# Reading a nanobody interface on a HicB antitoxin

A tyrosine sits on a long loop of the target, a bacterial HicB family antitoxin from a type II toxin-antitoxin system. Glutamate-bearing helices flank that loop, and strands with small hydrophobic side chains lie nearby. The binder is a nanobody, which meets this surface with its loops CDR1, CDR2 and CDR3.

Target sequence: MDFYTTVLRKSGDYWVALCLENGLVGQGDTKDEAIRKLKEAIESFEEELEKDSDVYSAPISIKELHEFLTVEGKEPISEEYELRAVHA

Starting nanobody: EVQLLESGGGEVQPGGSLRLSCAASGFSLRFYAMSWYRQAPGKQREWVSTINSLGNTEYAESVKGRFTISRDNAKNTLYLQMSSLRAEDTAVYYCAKIKRAYWFSASDESSVDYWGQGTLVTVKP

Folding the sequences together gives this model.
Amino acid sequence: MDFYTTVLRKSGDYWVALCLENGLVGQGDTKDEAIRKLKEAIESFEEELEKDSDVYSAPISIKELHEFLTVEGKEPISEEYELRAVHA
Amino acid sequence: EVQLLESGGGEVQPGGSLRLSCAASGFSLRFYAMSWYRQAPGKQREWVSTINSLGNTEYAESVKGRFTISRDNAKNTLYLQMSSLRAEDTAVYYCAKIKRAYWFSASDESSVDYWGQGTLVTVKP
């Protein structure tokens, strides 16, 4: 059983949660809902990987994280971000 | 093996409509952003539209309001509904799998890890 490094940001009226270890995302009206959706996506993805899926799941690079946090590398998308350790 | 197979291209009159399909195999498209690109003869390949794993969509300015990207996760299929077609829309249209779930790397093809073979759309004069 693992925990994942998660970065949350607000996007309009919704929160988006990004898992740094595999690049999967969840979305919700609250931070907790976004994390719950992310956990569902991770569980489903791990089941697909056990079926010999040949697809990309590498950890997020610093460049990719910067793209998640900004508009084309120029300004932050949100005034507030949160980092969480999420037990999956 | 990842495969992307486009279909639905053909000839159409100006102002007409077409729906392109991209059947994906070897991965579940619901975990990734998926894009359409196009390449007109003698031109660089250009980004058309992206849908991310959350269902958010983005469009190139030249197609906004005329094209709609969508997907059907149960059929593992990506779609592009094209309306109000113009001569400048004539191109080979490519389905593309993006490496990540969320990214809209519109101008940077380095985010694409797999390409389809393309389907030709010709808008007659």

Every structure and outcome here comes from computational prediction of the interface, not from measurement. Numbering runs sequentially along each chain, without an antibody scheme. Each design changes the incumbent, the best nanobody so far.

## The target's long loop and its neighbours

The Lys99Asp variant, modelled in complex with the target, is seemingly a much weaker binder. Lys99 in CDR3 lies against target Tyr56, the loop tyrosine, and with aspartate the nanobody cannot be placed reliably. Lysine offers an aromatic ring a long hydrocarbon stem and a positive charge, which a short acid probably cannot replace.

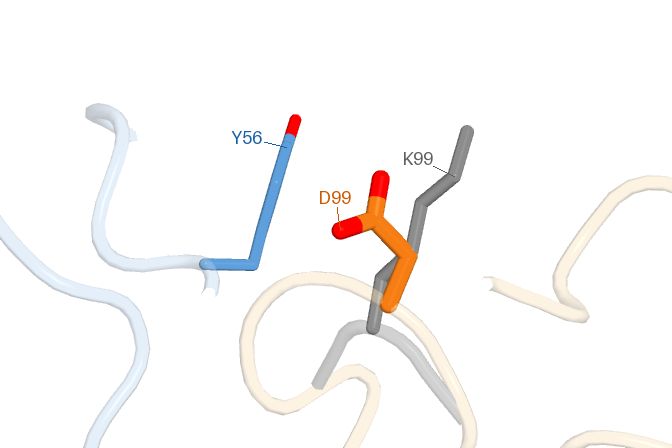
Lys99Asp is laid onto the earlier pose beside target Tyr56, with the old side chain gray, the new one orange and target residues blue. Only one of the repeated predictions is pictured each time, with dashes for its possible hydrogen bonds; only those that persist from model to model count as bonds in the text.

Here is the call for Arg100Gln: predicted binding is sharply down. Arg100 in CDR3 rests against target Tyr56 and Ile60, hydrogen-bonds to the backbone of Ala58 and Pro59, and forms a salt bridge with Glu64. The variant has no dependable pose, plausibly because glutamine lacks arginine's reach and charge.

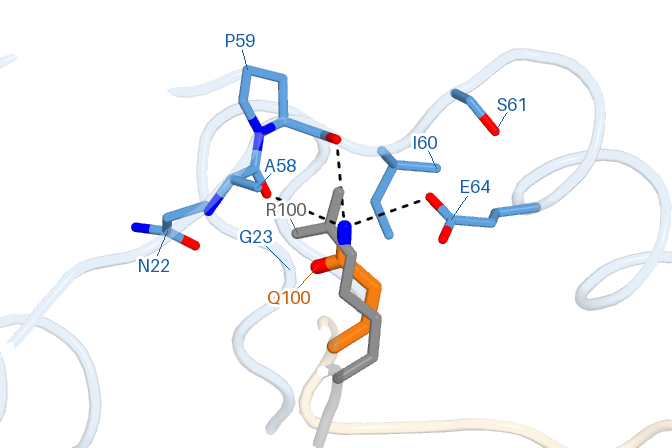
Arg100Gln is shown with target Ala58, Pro59, Ile60 and Glu64.

The thing to know about Phe31Ile/Leu54Ser/Lys97Ile is that it greatly weakens the predicted interaction. In the incumbent, Phe31 of CDR1 nestles among target Leu24, Ser44, Phe45 and Glu48. Leu54 of CDR2 covers target strand residues Val16 and Val25 through Gln27, while Lys97 of CDR3 only grazes target Tyr56. No convincing complex emerges. Serine may leave the hydrophobic strands uncovered, but the three changes cannot be separated.

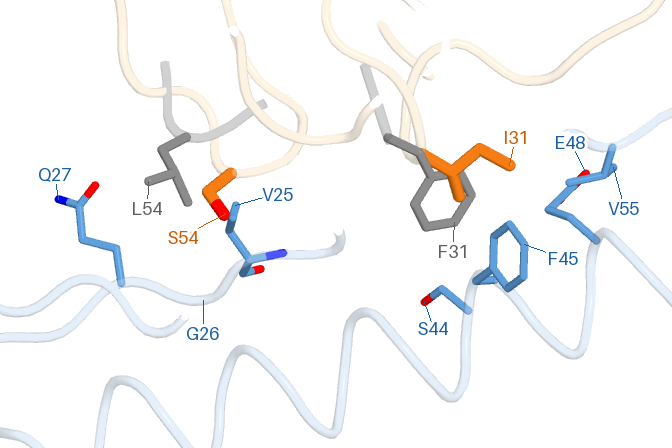
Phe31Ile and Leu54Ser appear with target Val25, Gln27, Phe45 and Glu48.

Modelled with the target, Tyr32Asp looks like a far weaker binder. Tyr32 in CDR1 leans on target Val55 and hydrogen-bonds to the Tyr56 backbone. The variant's placement is uncertain, but aspartate is probably too short and polar to do the same work.

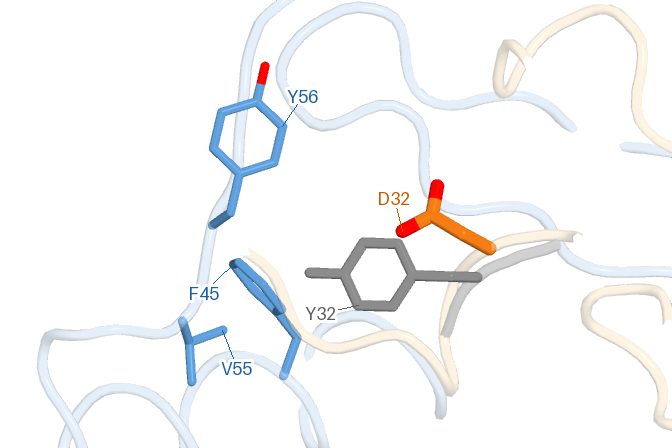
Tyr32Asp is shown with target Phe45, Val55 and Tyr56.

## The strands and the edges of the site

For Ser28Asn/Leu54Ile/Lys97Leu, the call is that predicted binding is down. Ser28 in CDR1 hydrogen-bonds to target Glu48, which asparagine hardly reaches. Binder Ile54 keeps most of the strand contacts but loses target Gly26, and binder Leu97 has no lasting partner. Target Tyr56 also trades contact with binder Arg100 for Tyr32. Any of these could contribute.

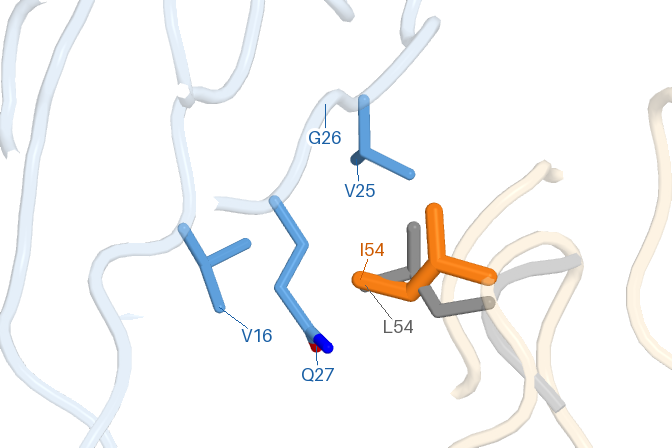
Leu54Ile appears with target Val16, Val25, Gly26 and Gln27.

Ser105Phe is predicted to weaken the interaction. This CDR3 serine just brushes target Glu67, and the phenylalanine finds nothing steady to rest on. Elsewhere, binder Phe104 meets target Arg9 and binder Asp108 pairs with target Lys63, so the contacts do not explain the decline.

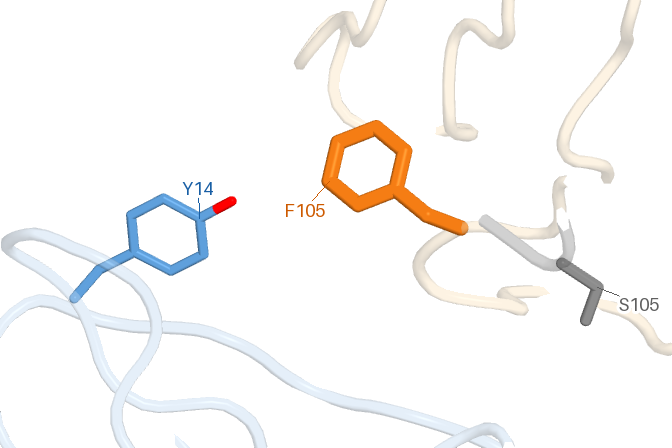
Ser105Phe is shown with target Tyr14, the old binder laid onto the new pose.

The Ala101Trp variant is, as modelled, a much weaker binder. Ala101 in CDR3 lightly touches target Gly23, Leu24 and Val25, and tryptophan leaves the complex without a trustworthy arrangement. Light contact need not mean spare room: the large ring may simply not fit. The starting design remains the incumbent.

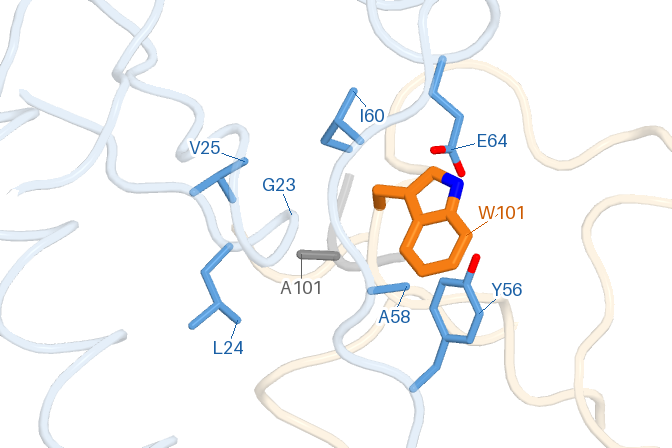
Ala101Trp is laid onto the earlier pose near target Gly23, Leu24 and Val25.

## The helices and the acidic patch

Here is the call for Ser28Arg/Phe31Leu/Trp103Lys: predicted binding is up. Binder Arg28 lies along a target helix, hydrogen-bonding to the Ser44 backbone and forming a salt bridge with Glu47, though it nears the like charge of Lys51. Binder Leu31 keeps target Leu24, Ser44 and Phe45 while exchanging Glu48 for Ala41. At CDR3 position 103, neither side chain holds a steady contact. This design alone cannot apportion the credit, and all three changes pass into the new incumbent.

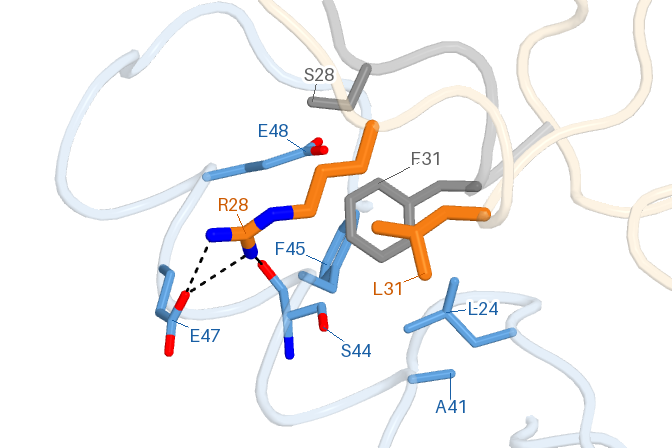
Phe31Leu and Ser28Arg appear with target Ala41, Ser44, Phe45, Glu47 and Glu48.

The thing to know about Phe104Met is that it strengthens the computed interaction. Phe104 in CDR3 sits against target Glu64 and Glu67, whereas Met104 hydrogen-bonds through its backbone to target Glu72. Binder Tyr102 gains a hydrogen bond to target Glu67, and binder Arg100 settles against target Glu64, although CDR3 gives up contact with target Val25. Since methionine's own bond uses the backbone, the benefit probably comes from CDR3 resettling over this acidic patch. Met104 is carried forward.

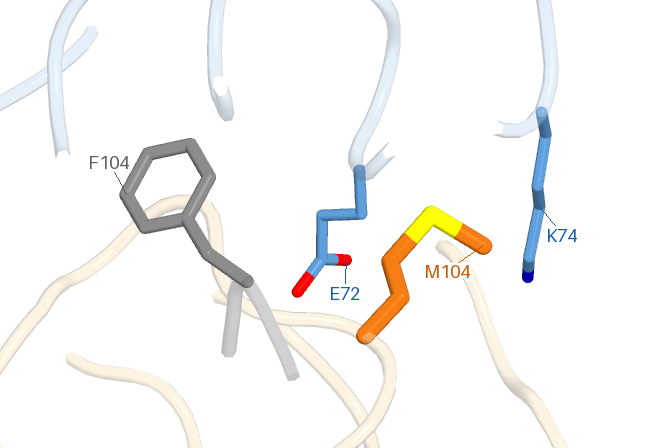
Phe104Met is shown with target Glu72 and Lys74, the old binder laid onto the new pose.

The Lys99Arg/Lys103Trp/Met104Phe variant, modelled with the target, seems a far weaker binder. Arginine preserves the contact with target Tyr56. In the incumbent, however, Lys103 now forms salt bridges with target Glu67 and Glu72. These vanish and the pose shifts, putting binder Trp103 against target Leu18, Gly23, Ile60 and Glu64, and binder Phe104 against target Val25, Glu67 and Phe68. The added aromatic contact apparently does not repay the lost polar bonds.

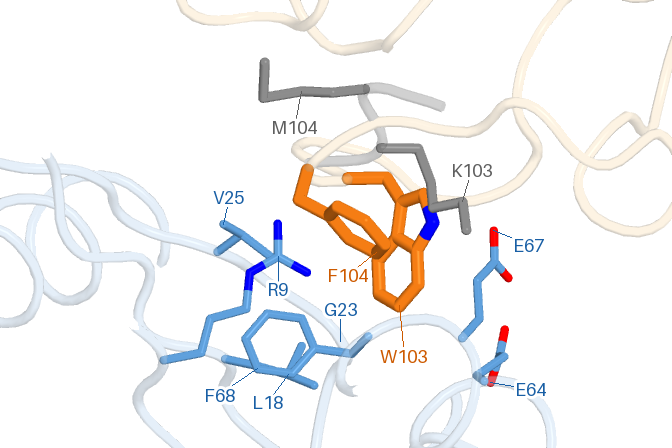
Lys103Trp and Met104Phe appear with target Leu18, Val25, Glu64, Glu67 and Phe68, the old binder laid onto the new pose.

## Where the helices meet the long loop

The call for Leu31Asn/Arg100Tyr/Asp113His is that expected binding falls steeply. The changes put a polar amide where leucine meets target Ala41 and Phe45, remove the charge that pairs with target Glu64, and replace a CDR3 aspartate that hydrogen-bonds to the target's Tyr56 backbone. No reliable pose results, and no single change can be blamed.

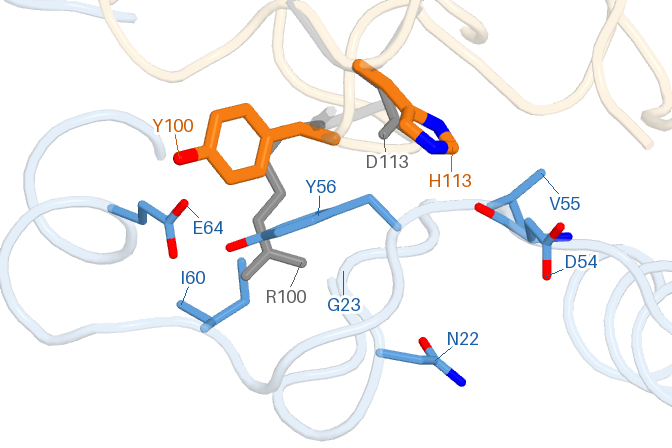
Arg100Tyr and Asp113His are laid onto the earlier pose near target Tyr56, Ile60 and Glu64.

Arg28Ser leaves the predicted interaction about where it was. Serine gives up arginine's contacts with target Ser44 and Glu47, but hydrogen-bonds to target Glu48 and avoids the like charge of Lys51. These effects may cancel, a reminder that a salt bridge need not bring a net gain. The incumbent keeps Arg28.

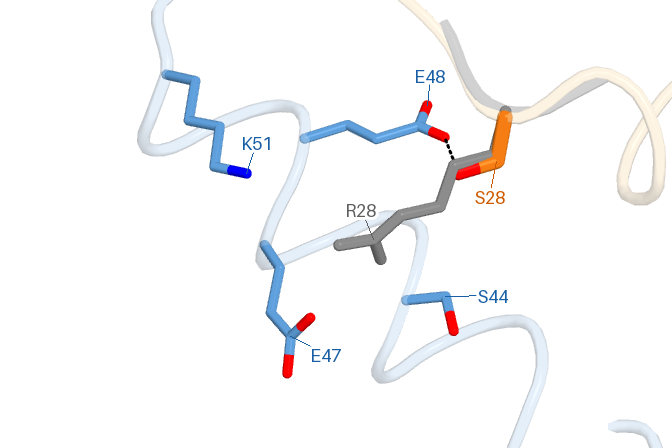
Arg28Ser is shown with target Ser44, Glu47, Glu48 and Lys51.

In the modelled complex, Tyr32Thr/Asn56Val/Arg100Gln appears to be a much weaker binder. The incumbent's Tyr32 hydrogen-bonds to target Glu48 and lies against Val55, while its Arg100 links the target's long loop to Glu64. Asn56 in CDR2 only skims target Tyr14. The variant cannot be positioned with confidence. Arg100Gln was damaging alone and may suffice here, leaving the other effects unknown.

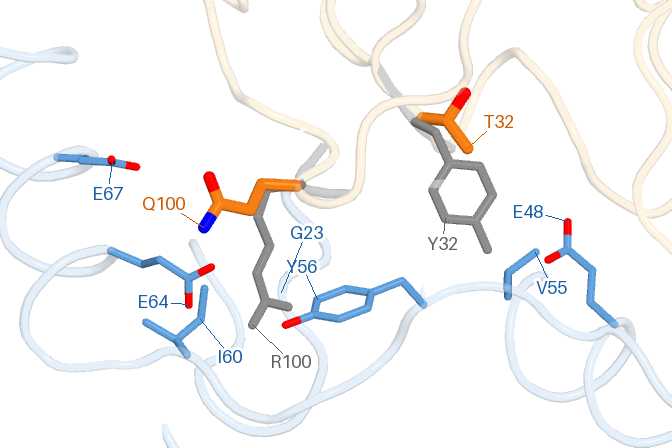
Arg100Gln and Tyr32Thr are laid onto the earlier pose near target Glu48, Val55, Tyr56 and Glu64.

Here is the call for Leu31Phe: computed binding is down. The ring reaches target Leu24 and Glu48 but loses Ala41. Hydrogen bonds also disappear between binder Arg28 and target Ser44, and between binder Gly26 and target Ser53. This reversal isolates a benefit of leucine, whose smaller size may let CDR1 sit more comfortably on the helix.

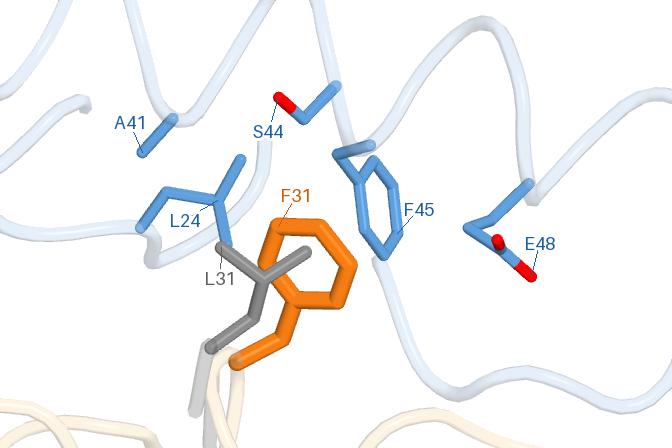
Leu31Phe appears with target Leu24, Ala41, Ser44, Phe45 and Glu48.

## CDR3 and the target's glutamates

The thing to know about Phe27Lys/Arg100Val/Lys103Arg is that it is expected to weaken the interaction greatly. Lys27 in CDR1 still touches target Val55. Binder Val100 meets only target Glu64, without the salt bridge or the bonds to the long loop, and binder Arg103 pairs with target Glu67 but not Glu72. Losing Arg100 is a likely cause, though it is not isolated here.

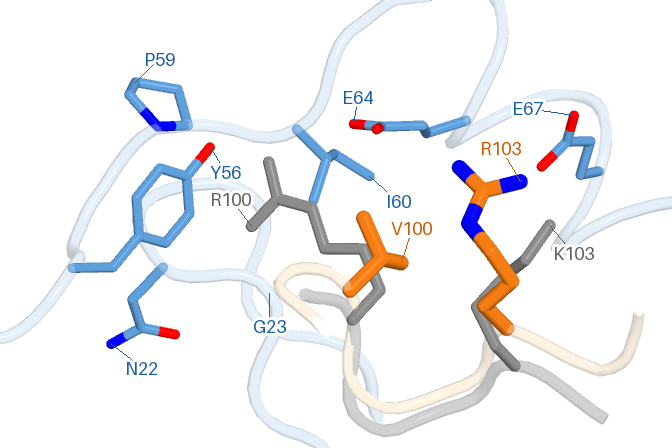
Arg100Val and Lys103Arg are shown with target Tyr56, Pro59, Ile60, Glu64 and Glu67.

The Lys103Asp variant is modelled as a far weaker binder. Lysine's salt bridges to target Glu67 and Glu72 are lost, and aspartate finds no stable partner, plausibly because those glutamates repel it. Binder Tyr102 picks up hydrophobic contacts with target Leu18, Val25 and Ile60, evidently without compensating.

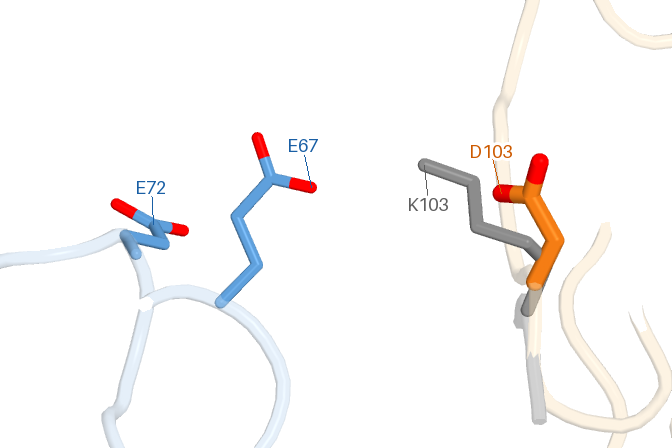
Lys103Asp appears with target Glu67 and Glu72.

For Lys103Trp, the call is that predicted binding is sharply down. Tryptophan merely grazes target Glu67, and lysine's salt bridges disappear, as does the one between binder Glu58 and target Lys74. Because a neutral replacement also fares badly, the missing positive charge explains both results better than repulsion alone.

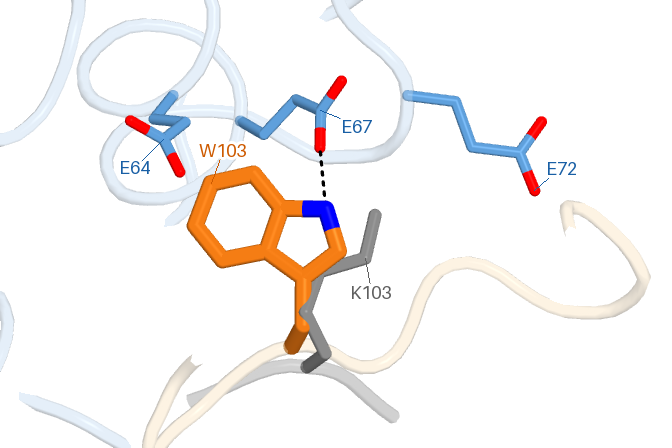
Lys103Trp is shown with target Glu64, Glu67 and Glu72.

## The interface as a whole

The best design carries Ser28Arg/Phe31Leu/Trp103Lys/Phe104Met. Its interface is confidently modelled, and it is predicted to bind far better than the start.

Final nanobody: EVQLLESGGGEVQPGGSLRLSCAASGFRLRLYAMSWYRQAPGKQREWVSTINSLGNTEYAESVKGRFTISRDNAKNTLYLQMSSLRAEDTAVYYCAKIKRAYKMSASDESSVDYWGQGTLVTVKP

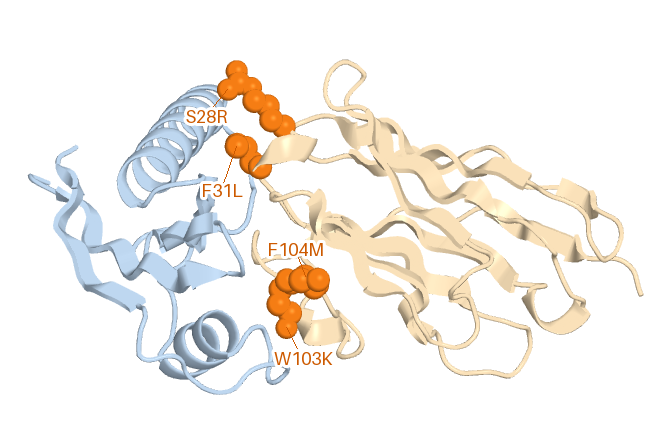
The whole final complex shows the target in pale blue and the binder in pale orange, with side chains that differ from the start as orange spheres.

The predictions favor a CDR3 with long, positive side chains: Lys99 against target Tyr56, Arg100 between the target's loop backbone and Glu64, and Lys103 between target Glu67 and Glu72. They prefer methionine to phenylalanine at binder position 104. In CDR1 they favor leucine at 31 against the helix and tyrosine at 32 beside target Val55, while position 28 accepts serine or arginine. Binder Leu54 plausibly suits the hydrophobic strands, though it is never changed alone.

On the binder, the predictions argue against aspartate at 32, 99 or 103, against giving up Arg100, and against bulky aromatics at 101, 103 or 105. This target appears to reward well-placed charge and moderately sized hydrophobic side chains more than added bulk.